Antibody Fv substitutions against a Curtobacterium tail assembly chaperone

The target is a tail assembly chaperone from Curtobacterium, and the sequence used here may be only one domain of it. Proteins of this family help bacteriophages build their tails. Everything reported below, structures and outcomes alike, is a model's prediction; nothing was measured at the bench.

Target sequence: MTSQGEKNRRTSYTLAQARKKVEDSVGGDRIEIFVEEGGEPFYIPHPYFYDKATKDALQALSESDSDDEDAQTRLLLGDEQYGRFVEAGGTTEQFNFVMIAVGQDLKKSQGN

The binder is an antibody Fv, with a heavy chain (HC) and a light chain (LC). Its residues are counted sequentially along each chain as shown, not by an antibody numbering scheme.

Starting binder: VH: QVQLVQSGAEVKKPGASVKVSCKASGYIIYFRKHNWVRQAPGQGLEWMGLITPFALSTNYAQKLQGRVTMTTDTSTSTAYMELRSLRSDDTAVYYCARIGKGGTFDYWGQGTLVTVSS VL: DIQMTQSPSSLSASVGDRVTITCKASQNINNYLGWYQQKPGKAPKRLIYSASSLASGVPSRFSGSGSGTEFTLTISNLQPEDFATYYCQQSYSSPTTFGQGTKLEIK

This is the structural model for those sequences.
């Protein structure tokens, strides 16, 4: 009988449950990238899961006079993955199409 | 080389809408913040709003809230500003501008004259 | 909103002169102030960021100073190409705001 009373409680989450629900809604906390079909995968965080350091670095780059075109790519992949990404033939131009697709997906989920 | 190139001049009737484009080259617009600023003939600069694509946010000047929409299309490297329900006092040159150091605007488009007349 | 007031509204000067333009903020904006030059029919061009830092490609005869509520733009050894309208801009708080402009004319 106690389990039936739980159906009438107000909505509640632990912080971990809330994170998990958001993670499931977007298909995971990371975005998987392939330079070529069948190649090795590369991972960047989904924008809902940028940590503070990543958010702060993106903000700083967005207000610089520098136009290092690879800076955001290296930031999101991290140095180790970025090295392998370039060796596999990945470019910042190709990486940007991932960010376009992510932006389109987020726009659809927010404002349809 | 960073460059912002805007769409051409437009003449509109009161009540119409206008959508001005700003094509960026030399950088990735998803990772940069962009403002729109307008200047009525013989007048100073008036801030209209800000779009921050990577943060999925826009901030509009209060007097324009409800009439303006700012968007970006990263696949064409283009920012857009749409102003609806045009009035004669919306006659101005409209600029797009990129934020740089200190929150100042390091690059500006060439401007787009929008004339609203009966 | 933070109001930015420039003085003078217009100024006549000769080539070779030293001129100053002042900008007052209605409240403390620390050093979040930019200066812009605009010629007729052209977009503004950034001269100064963070009150006193010279933007890339801007001649060293331009300098900015001040903090808090009072700021100056100084142009030394005025050149023919410096005749333009000048604007200050605060970037301390939203909405960003501009001074009304100072027109620098040839005497």
């Amino acid at each position: 009988m106690t389990s039936q009373g739980e159906k009438n409680r107000r909505t509640s989450y632990t912080l971990a449950q809330a994170r998990k629900k958001v993670e499931d809604s977007v298909g995971g906390d990371r975005i998987e990238i392939f330079v070529e079909e069948g190649g090795e995968p590369f991972y960047i965080p989904h924008p809902y899961f940028y940590d503070k350091a990543t958010k702060d670095a993106l903000q700083a780059l967005s207000e610089s006079d520098s136009d290092d075109e690879d800076a955001q790519t290296r930031l999101l992949l991290g140095d180790e993955q970025y090295g392998r990404f370039v060796e596999a033939g990945g470019t910042t131009e190709q990486f940007n199409f991932v960010m376009i697709a992510v932006g389109q997906d987020l726009k659809k989920s927010q404002g349809n | 080389q960073v460059q912002l190139v805007q769409s051409g001049a437009e003449v509109k009737k009161p009540g119409a809408s206008v959508k001005v484009s700003c094509k960026a080259s030399g950088y990735i617009i998803y990772f940069r913040k962009h403002n729109w600023v307008r200047q009525a003939p013989g007048q100073g600069l008036e801030w209209m709003g800000l779009i921050t694509p990577f943060a999925l946010s826009t901030n509009y000047a209060q007097k324009l809230q409800g009439r303006v929409t700012m968007t970006t299309d990263t696949s064409t490297s283009t920012a857009y500003m749409e102003l609806r329900s045009l009035r004669s006092d919306d006659t101005a040159v409209y600029y797009c501008a990129r934020i740089g150091k200190g929150g100042t605007f390091d690059y500006w488009g060439q401007g787009t004259l929008v004339t609203v007349s009966s | 909103d933070i109001q930015m007031t420039q003085s003078p509204s217009s100024l006549s000067a000769s080539v070779g002169d030293r001129v100053t333009i002042t900008c007052k903020a209605s409240q403390n904006i620390n050093n979040y102030l930019g200066w812009y030059q605009q010629k007729p029919g052209k977009a503004p061009k950034r001269l100064i960021y963070s009150a006193s830092s010279l933007a890339s490609g801007v001649p060293s005869r331009f300098s900015g100073s001040g903090s808090g509520t009072e700021f100056t733009l100084t142009i030394s050894n005025l050149q023919p190409e410096d005749f333009a309208t000048y604007y200050c801009q605060q970037s301390y708080s939203s909405p960003t705001t501009f001074g009304q402009g100072t027109k620098l004319e040839i005497k």

The site on the target combines helical surface with loops. One part is greasy, with Leu58, Leu76, Met99 and Ile100 among its residues. Another is acidic, with Glu63 and Glu69 in helices and Asp65 and Asp67 in a loop. In the starting model, HC Phe31 and HC Phe54 lay against the greasy part, HC Lys33 paired with target Glu63, HC Arg98 with target Asp67, and LC Arg46 with target Asp65. This starting binder was the first baseline.

The first candidate carried the substitution Y27V in CDR-H1 of the HC, and its predicted affinity was lower. Tyr27 had made only a slight contact with target Asp67, and Val27 made no lasting one. Valine is smaller and lacks the hydroxyl, so it probably had less to offer beside an acidic residue. The baseline stayed as it was.

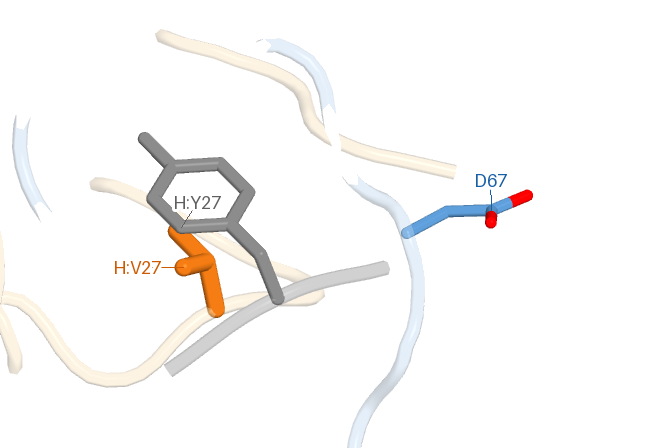
Close-up of HC Y27V, with the old side chain in gray, the new one in orange and target residue Asp67 in blue. Throughout, dashed lines are the polar contacts of just the one model drawn; only those that persist from model to model count as bonds in the text.

Next came R32M, also in CDR-H1, for which the model gave a predicted loss. Arg32 had rested against target Ser62 while its side chain hydrogen-bonded to the backbone of Ser64 and Ser66. Met32 kept the contact with Ser62 but not the hydrogen bonds, which a methionine side chain is poorly suited to make. The salt bridge between HC Arg98 and target Asp67 also disappeared, so the loss may not come from residue 32 alone. Arg32 was retained.

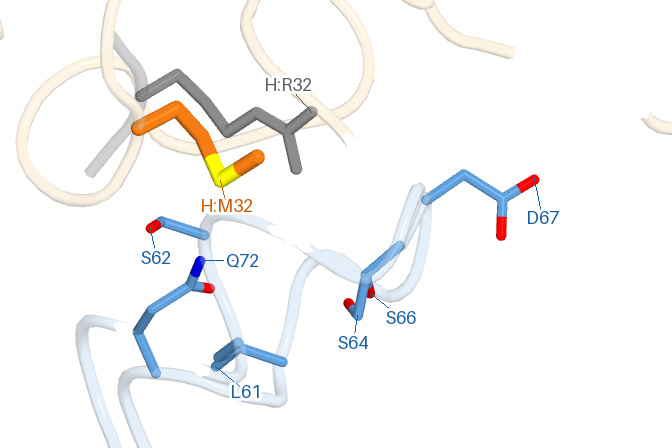
Close-up of HC R32M, with target residues including Ser62, Ser64, Ser66 and Asp67.

In CDR-H3, the substitution D106N was predicted to boost binding. Asp106 had sat close to target Asp65, placing two negative charges near each other. Asn106 instead hydrogen-bonded to Asp65. The likely reason is that asparagine removes the repulsion while keeping a polar group in place. D106N was carried forward into a new baseline, in which HC Arg32 was also modelled in a salt bridge with target Asp67.

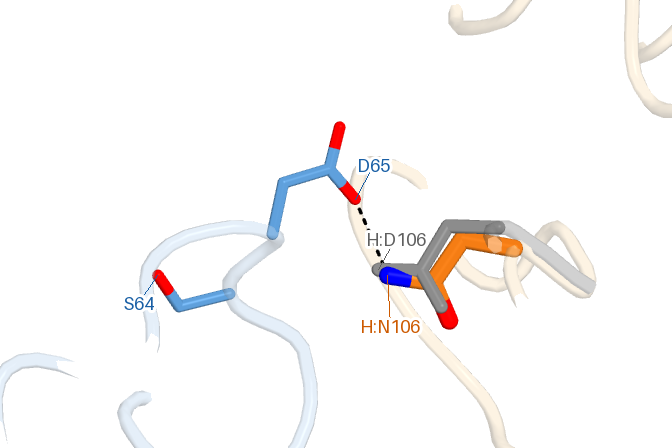
Close-up of HC D106N, with target residues Ser64 and Asp65.

The candidate with Y30L, in CDR-H1, had a predicted affinity below that of the new baseline. Tyr30 had packed on target Met99 and hydrogen-bonded to target Tyr50. Leu30 still packed on Met99, but leucine has no polar group with which to keep the hydrogen bond, and that is the simplest reading of the decrease. Tyr30 stayed.

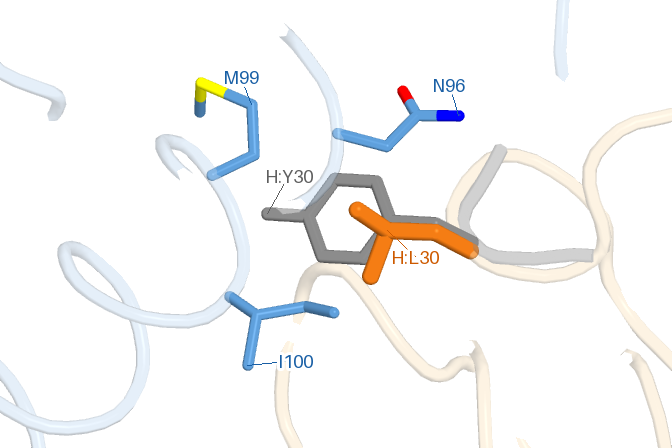
Close-up of HC Y30L, with the old binder laid onto the new pose and target residues Asn96, Met99 and Ile100 drawn.

Position 32 was then revisited with R32Q, and the predicted effect was strongly negative. In the baseline, the Arg32 side chain hydrogen-bonded to the backbone of target Ser62, Ser64 and Ser66 and formed the salt bridge with Asp67. Gln32 still touched Ser62 and hydrogen-bonded to the backbone of Leu61, but it is uncharged and could not replace the salt bridge. HC Arg98 picked up hydrogen bonds to the backbone of Ser64 and Ser66, while HC Tyr30 lost its contacts with Tyr50 and Met99 and HC Lys33 its hydrogen bond to Gln59. Losing the positive charge probably mattered, though the wider rearrangement may have contributed. The baseline did not change.

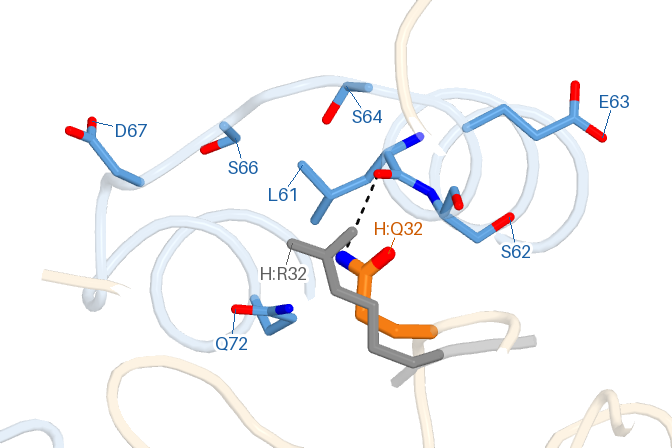
Close-up of HC R32Q, with target residues including Leu61, Ser62, Ser64, Ser66 and Asp67.

G103Y, in CDR-H3, was predicted to diminish binding. Gly103 had no lasting contact with the target, whereas Tyr103 packed on target Glu63 and hydrogen-bonded to it, and HC Tyr107 gained a hydrogen bond to Asp67. Against these gains, HC Tyr30 lost its hydrogen bond to Tyr50. The contact changes do not clearly explain the result; one possibility is that so large a side chain in place of glycine disturbed its surroundings. Gly103 was kept.

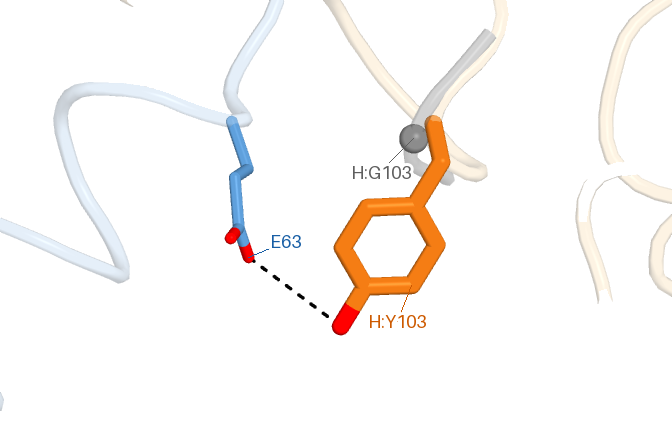
Close-up of HC G103Y, with target residue Glu63.

With F54R, in CDR-H2, the model returned a large predicted loss. Phe54 had packed against target Leu58, Gln59 and Ser62. The variant complex was not modelled with confidence, so the contacts of Arg54 cannot be read. A charged side chain is a poor substitute for an aromatic one beside a leucine, which probably accounts for at least part of the drop. Phe54 remained in the baseline.

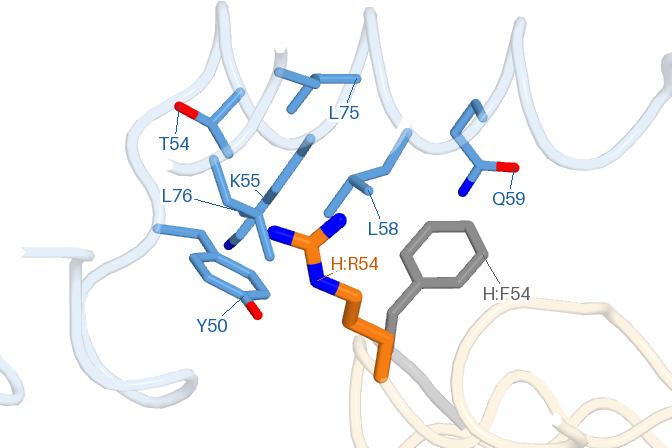
Close-up of HC F54R, with the variant laid onto the earlier design's pose and target residues including Lys55, Leu58, Gln59 and Leu76.

R32G took the side chain at position 32 away altogether, and predicted affinity fell steeply. The hydrogen bonds to the Ser62, Ser64 and Ser66 backbone and the salt bridge with Asp67 all depend on a side chain that glycine does not have. Here too the model settled on no reliable arrangement, so the new contacts are unknown. Arg32 stayed in place.

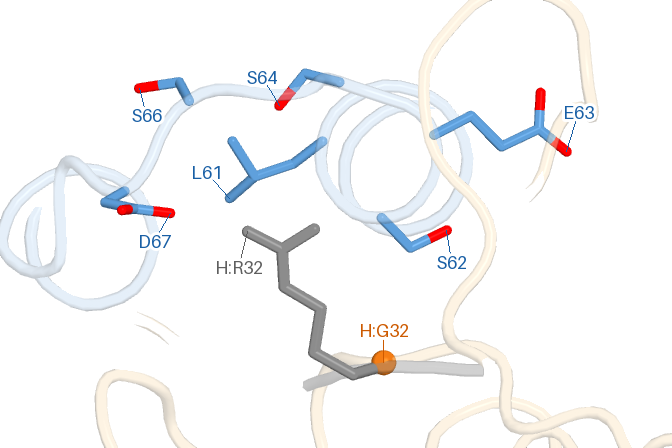
Close-up of HC R32G, with target residues including Ser62, Ser64, Ser66 and Asp67.

For T52I, in CDR-H2, the predicted affinity was essentially unchanged. Thr52 had only a marginal contact with target Gln59, and Ile52 had no lasting one. A residue contributing so little could probably be exchanged at little cost. The substitution was not carried forward.

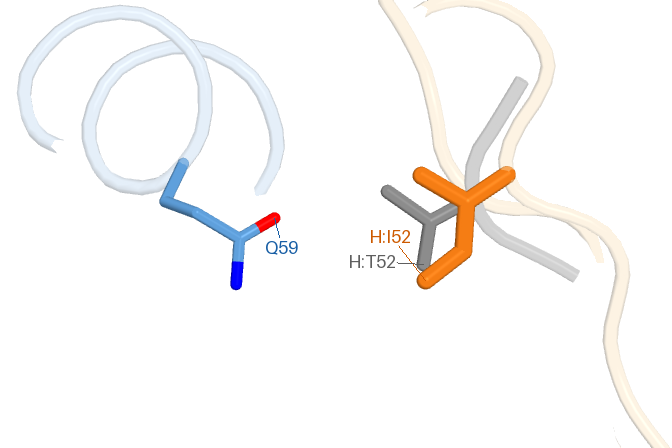
Close-up of HC T52I, with target residue Gln59.

The next candidate, A55L, also in CDR-H2, showed a large predicted gain. Ala55 had made no more than a slight contact with target Gln59, while Leu55 packed on both Gln59 and Lys55. Leucine's larger hydrophobic side chain probably covers the carbon-rich portions of those two residues better. Elsewhere, HC Tyr27 packed on Asp67, HC Lys101 packed on Ser64 and HC Arg98 hydrogen-bonded to the backbone of Asp65, while HC Lys33 no longer packed on Ser62. A55L joined D106N in the baseline.

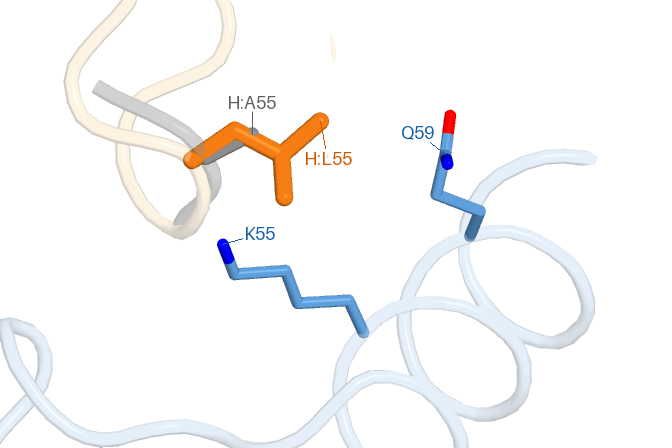
Close-up of HC A55L, with target residues Lys55 and Gln59.

I28F, in CDR-H1, raised the predicted affinity again. Ile28 had packed only on target Asn96. Phe28 packed on Asn96, Met99 and Ile100, and its backbone hydrogen-bonded to Glu69. The broader aromatic side chain probably buries more of this greasy patch. There were exchanges nearby: the backbone of HC Thr72 gained a hydrogen bond to Lys107, while HC Asp73 lost a salt bridge with that same lysine, and HC Tyr27 and Phe31 lost their packing on Asp67 and Met99 respectively. The baseline now held D106N, A55L and I28F.

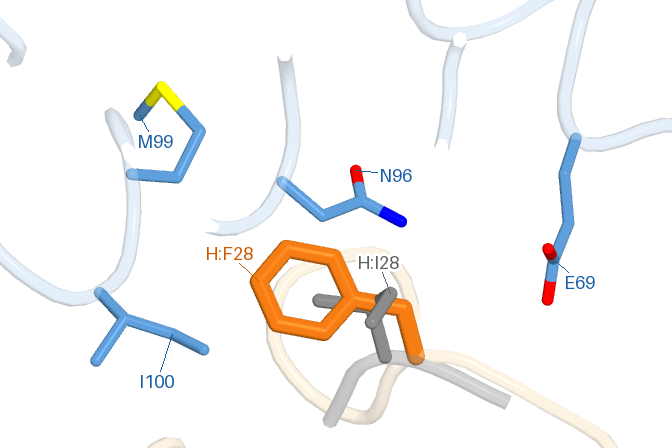
Close-up of HC I28F, with target residues Glu69, Asn96, Met99 and Ile100.

A larger aromatic residue followed at the same position, in F28W, and the predicted effect was negative. Trp28 still packed on target Asn96 and Ile100 but lost the contact with Met99 and the backbone hydrogen bond to Glu69. HC Tyr27 regained its packing on Asp67, while HC Thr72 lost its hydrogen bond to Lys107. Tryptophan may simply be too bulky to settle here as phenylalanine does. Phe28 was kept.

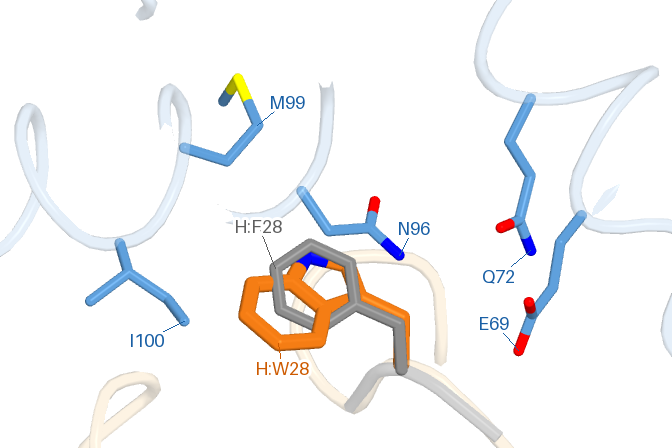
Close-up of HC F28W, with target residues including Glu69, Asn96, Met99 and Ile100.

K33S, in CDR-H1, left the predicted affinity about where it was. Lys33 had formed a salt bridge with target Glu63 and a hydrogen bond to Gln59; Ser33 had no lasting contact, and HC Leu55 stopped packing on Gln59. On contacts alone a loss would be expected, and the model gives no clear reason why none appeared. Lys33 stayed in the baseline.

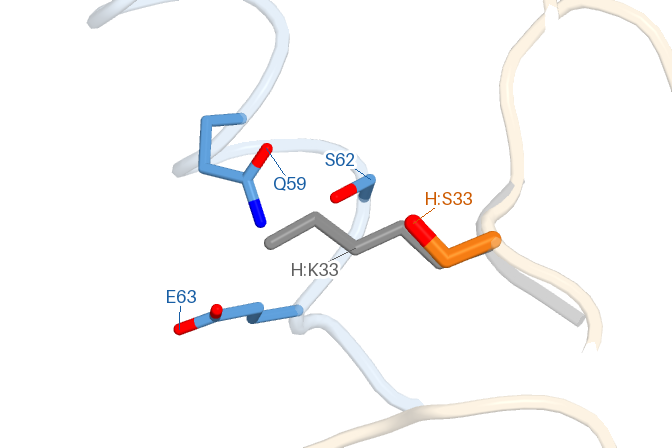
Close-up of HC K33S, with target residues Gln59, Ser62 and Glu63.

Position 103 in CDR-H3 was tested again with G103K, and no real change in affinity was predicted. Gly103 had grazed target Glu63, and Lys103 packed on it. Opposite charges might have been expected to help, but no salt bridge was modelled, which may be why the added contact brought no benefit. The baseline kept its glycine.

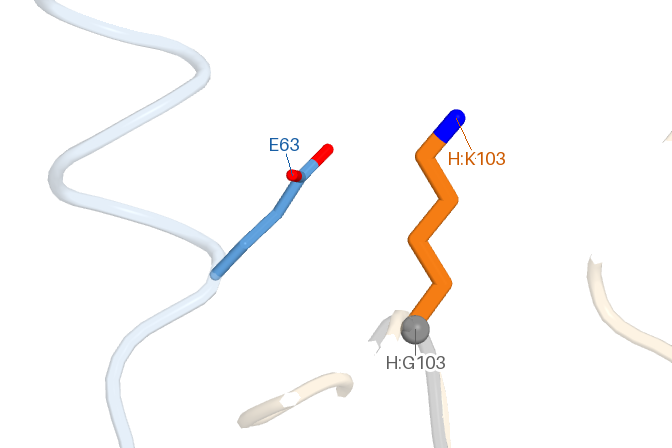
Close-up of HC G103K, with target residue Glu63.

The substitution F28G brought a severe predicted loss. Phe28's packing on target Asn96, Met99 and Ile100 vanished, leaving only a weak contact with Glu69. HC Phe31 packed on Phe95 and HC Thr74 on Ile100, but these gains came alongside the loss of the Tyr30–Tyr50 and Lys33–Gln59 hydrogen bonds and the Arg32–Asp67 salt bridge. Glycine has no side chain to cover the greasy patch, and that is probably the root of the decrease. Phe28 remained.

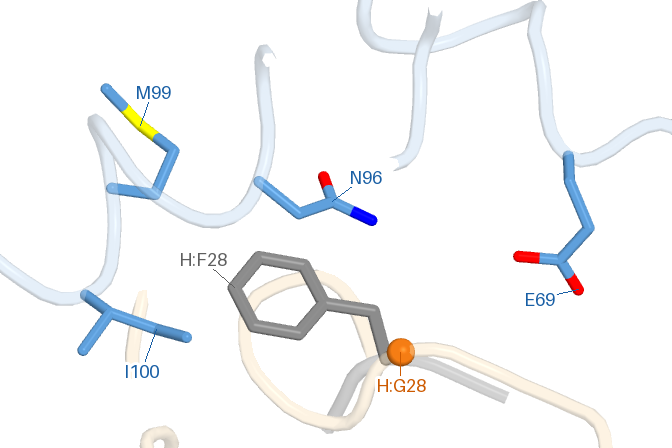
Close-up of HC F28G, with target residues Glu69, Asn96, Met99 and Ile100.

G26N, at the start of CDR-H1, was predicted to bind about as well as the baseline. Gly26 had made slight contacts with target Asp67 and Glu69, and Asn26 made none that lasted. Packing on Ser62 passed from HC Arg32 to HC Lys33. The position seems to lie at the margin of the interface, which fits the absence of an effect. Gly26 was retained.

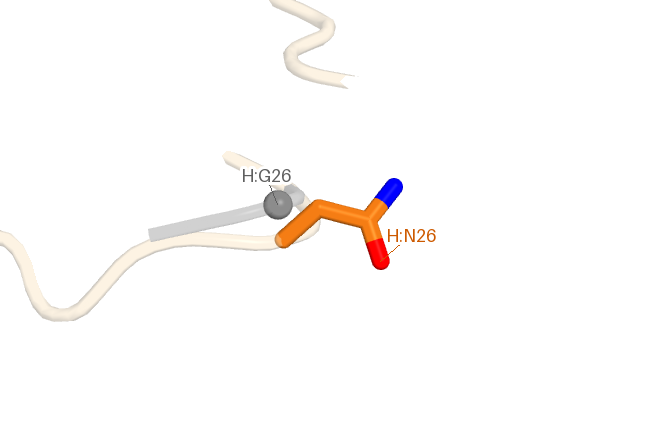
Close-up of HC G26N, where no target residue is close enough to be drawn.

F28Y then added a hydroxyl to the aromatic ring at position 28, and predicted affinity decreased. Tyr28 kept the packing on target Asn96, Met99 and Ile100, and its side chain hydrogen-bonded to the backbone of Ile100, but the backbone hydrogen bond to Glu69 was gone. A polar group may be less welcome against this greasy surface, even with a hydrogen bond in return. Phe28 stayed.

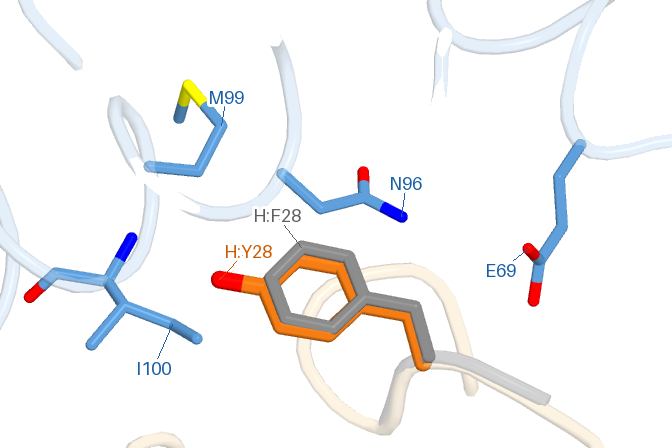
Close-up of HC F28Y, with target residues Glu69, Asn96, Met99 and Ile100.

The last candidate, R32P, was predicted to bind far more weakly. Pro32 only grazed target Ser62, and the hydrogen bonds and salt bridge of Arg32 were lost. HC Arg98 also lost its salt bridge with Asp67, and HC Leu55 its packing on Gln59. Proline has neither charge nor a side-chain polar group, and its rigid ring may also have disturbed the loop. The baseline was left unchanged.

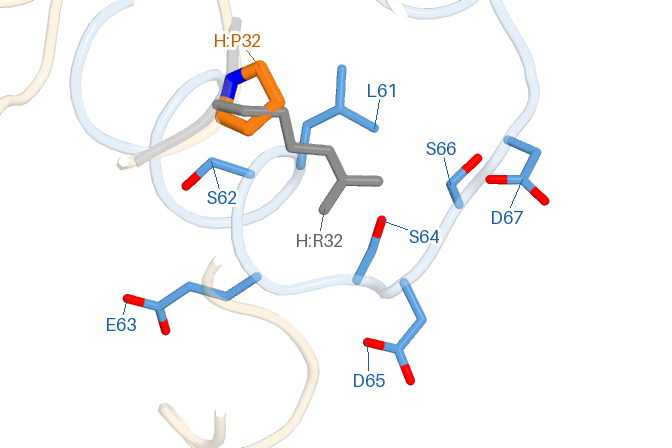
Close-up of HC R32P, with target residues including Ser62, Ser64, Ser66 and Asp67.

The best design was therefore the starting binder with D106N, A55L and I28F, all in the HC. Its predicted affinity was far higher than the starting binder's, and its interface was modelled with confidence.

Final binder: VH: QVQLVQSGAEVKKPGASVKVSCKASGYFIYFRKHNWVRQAPGQGLEWMGLITPFLLSTNYAQKLQGRVTMTTDTSTSTAYMELRSLRSDDTAVYYCARIGKGGTFNYWGQGTLVTVSS VL: DIQMTQSPSSLSASVGDRVTITCKASQNINNYLGWYQQKPGKAPKRLIYSASSLASGVPSRFSGSGSGTEFTLTISNLQPEDFATYYCQQSYSSPTTFGQGTKLEIK

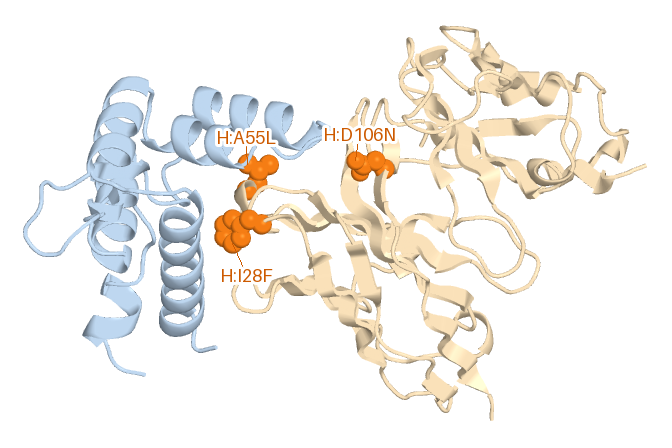
The whole final complex, with the target in pale blue, the binder in pale orange and the side chains that differ from the start as orange spheres.

Taken together, the predictions favor a binder that meets the greasy and acidic parts of this target with different chemistry. Against Asn96, Met99 and Ile100, HC position 28 wants phenylalanine: isoleucine, tryptophan, tyrosine and glycine all ranked lower, glycine by a wide margin over the final design's phenylalanine. At HC position 54, the predictions favor keeping phenylalanine against Leu58 and avoiding arginine, the only alternative tried. HC position 55 rewards leucine over alanine, where it can cover Lys55 and Gln59. Tyrosine is preferred to leucine at HC position 30, which suggests a ring that can also hydrogen-bond to Tyr50.

Facing the acidic loop, HC position 32 wants arginine. Methionine, glutamine, glycine and proline were all predicted to be worse, and none offers a positive charge together with arginine's hydrogen bonds to the loop backbone. HC position 106 should avoid a negative charge near Asp65; asparagine suits it better than aspartate. HC Arg98 and LC Arg46 also pair with loop acids in the final model, but neither was varied, so their importance is only inferred.

Other positions call for restraint. Tyrosine is favored over valine at HC position 27, though its contacts are slight. HC positions 26 and 52 tolerated the single change tried at each, and serine was tolerated at HC position 33 despite the loss of a salt bridge. At HC position 103, lysine made no difference and tyrosine was unfavorable, although both touched Glu63. A new contact, then, is not enough by itself; the predictions favor contacts that suit the local surface and leave the surrounding interface intact.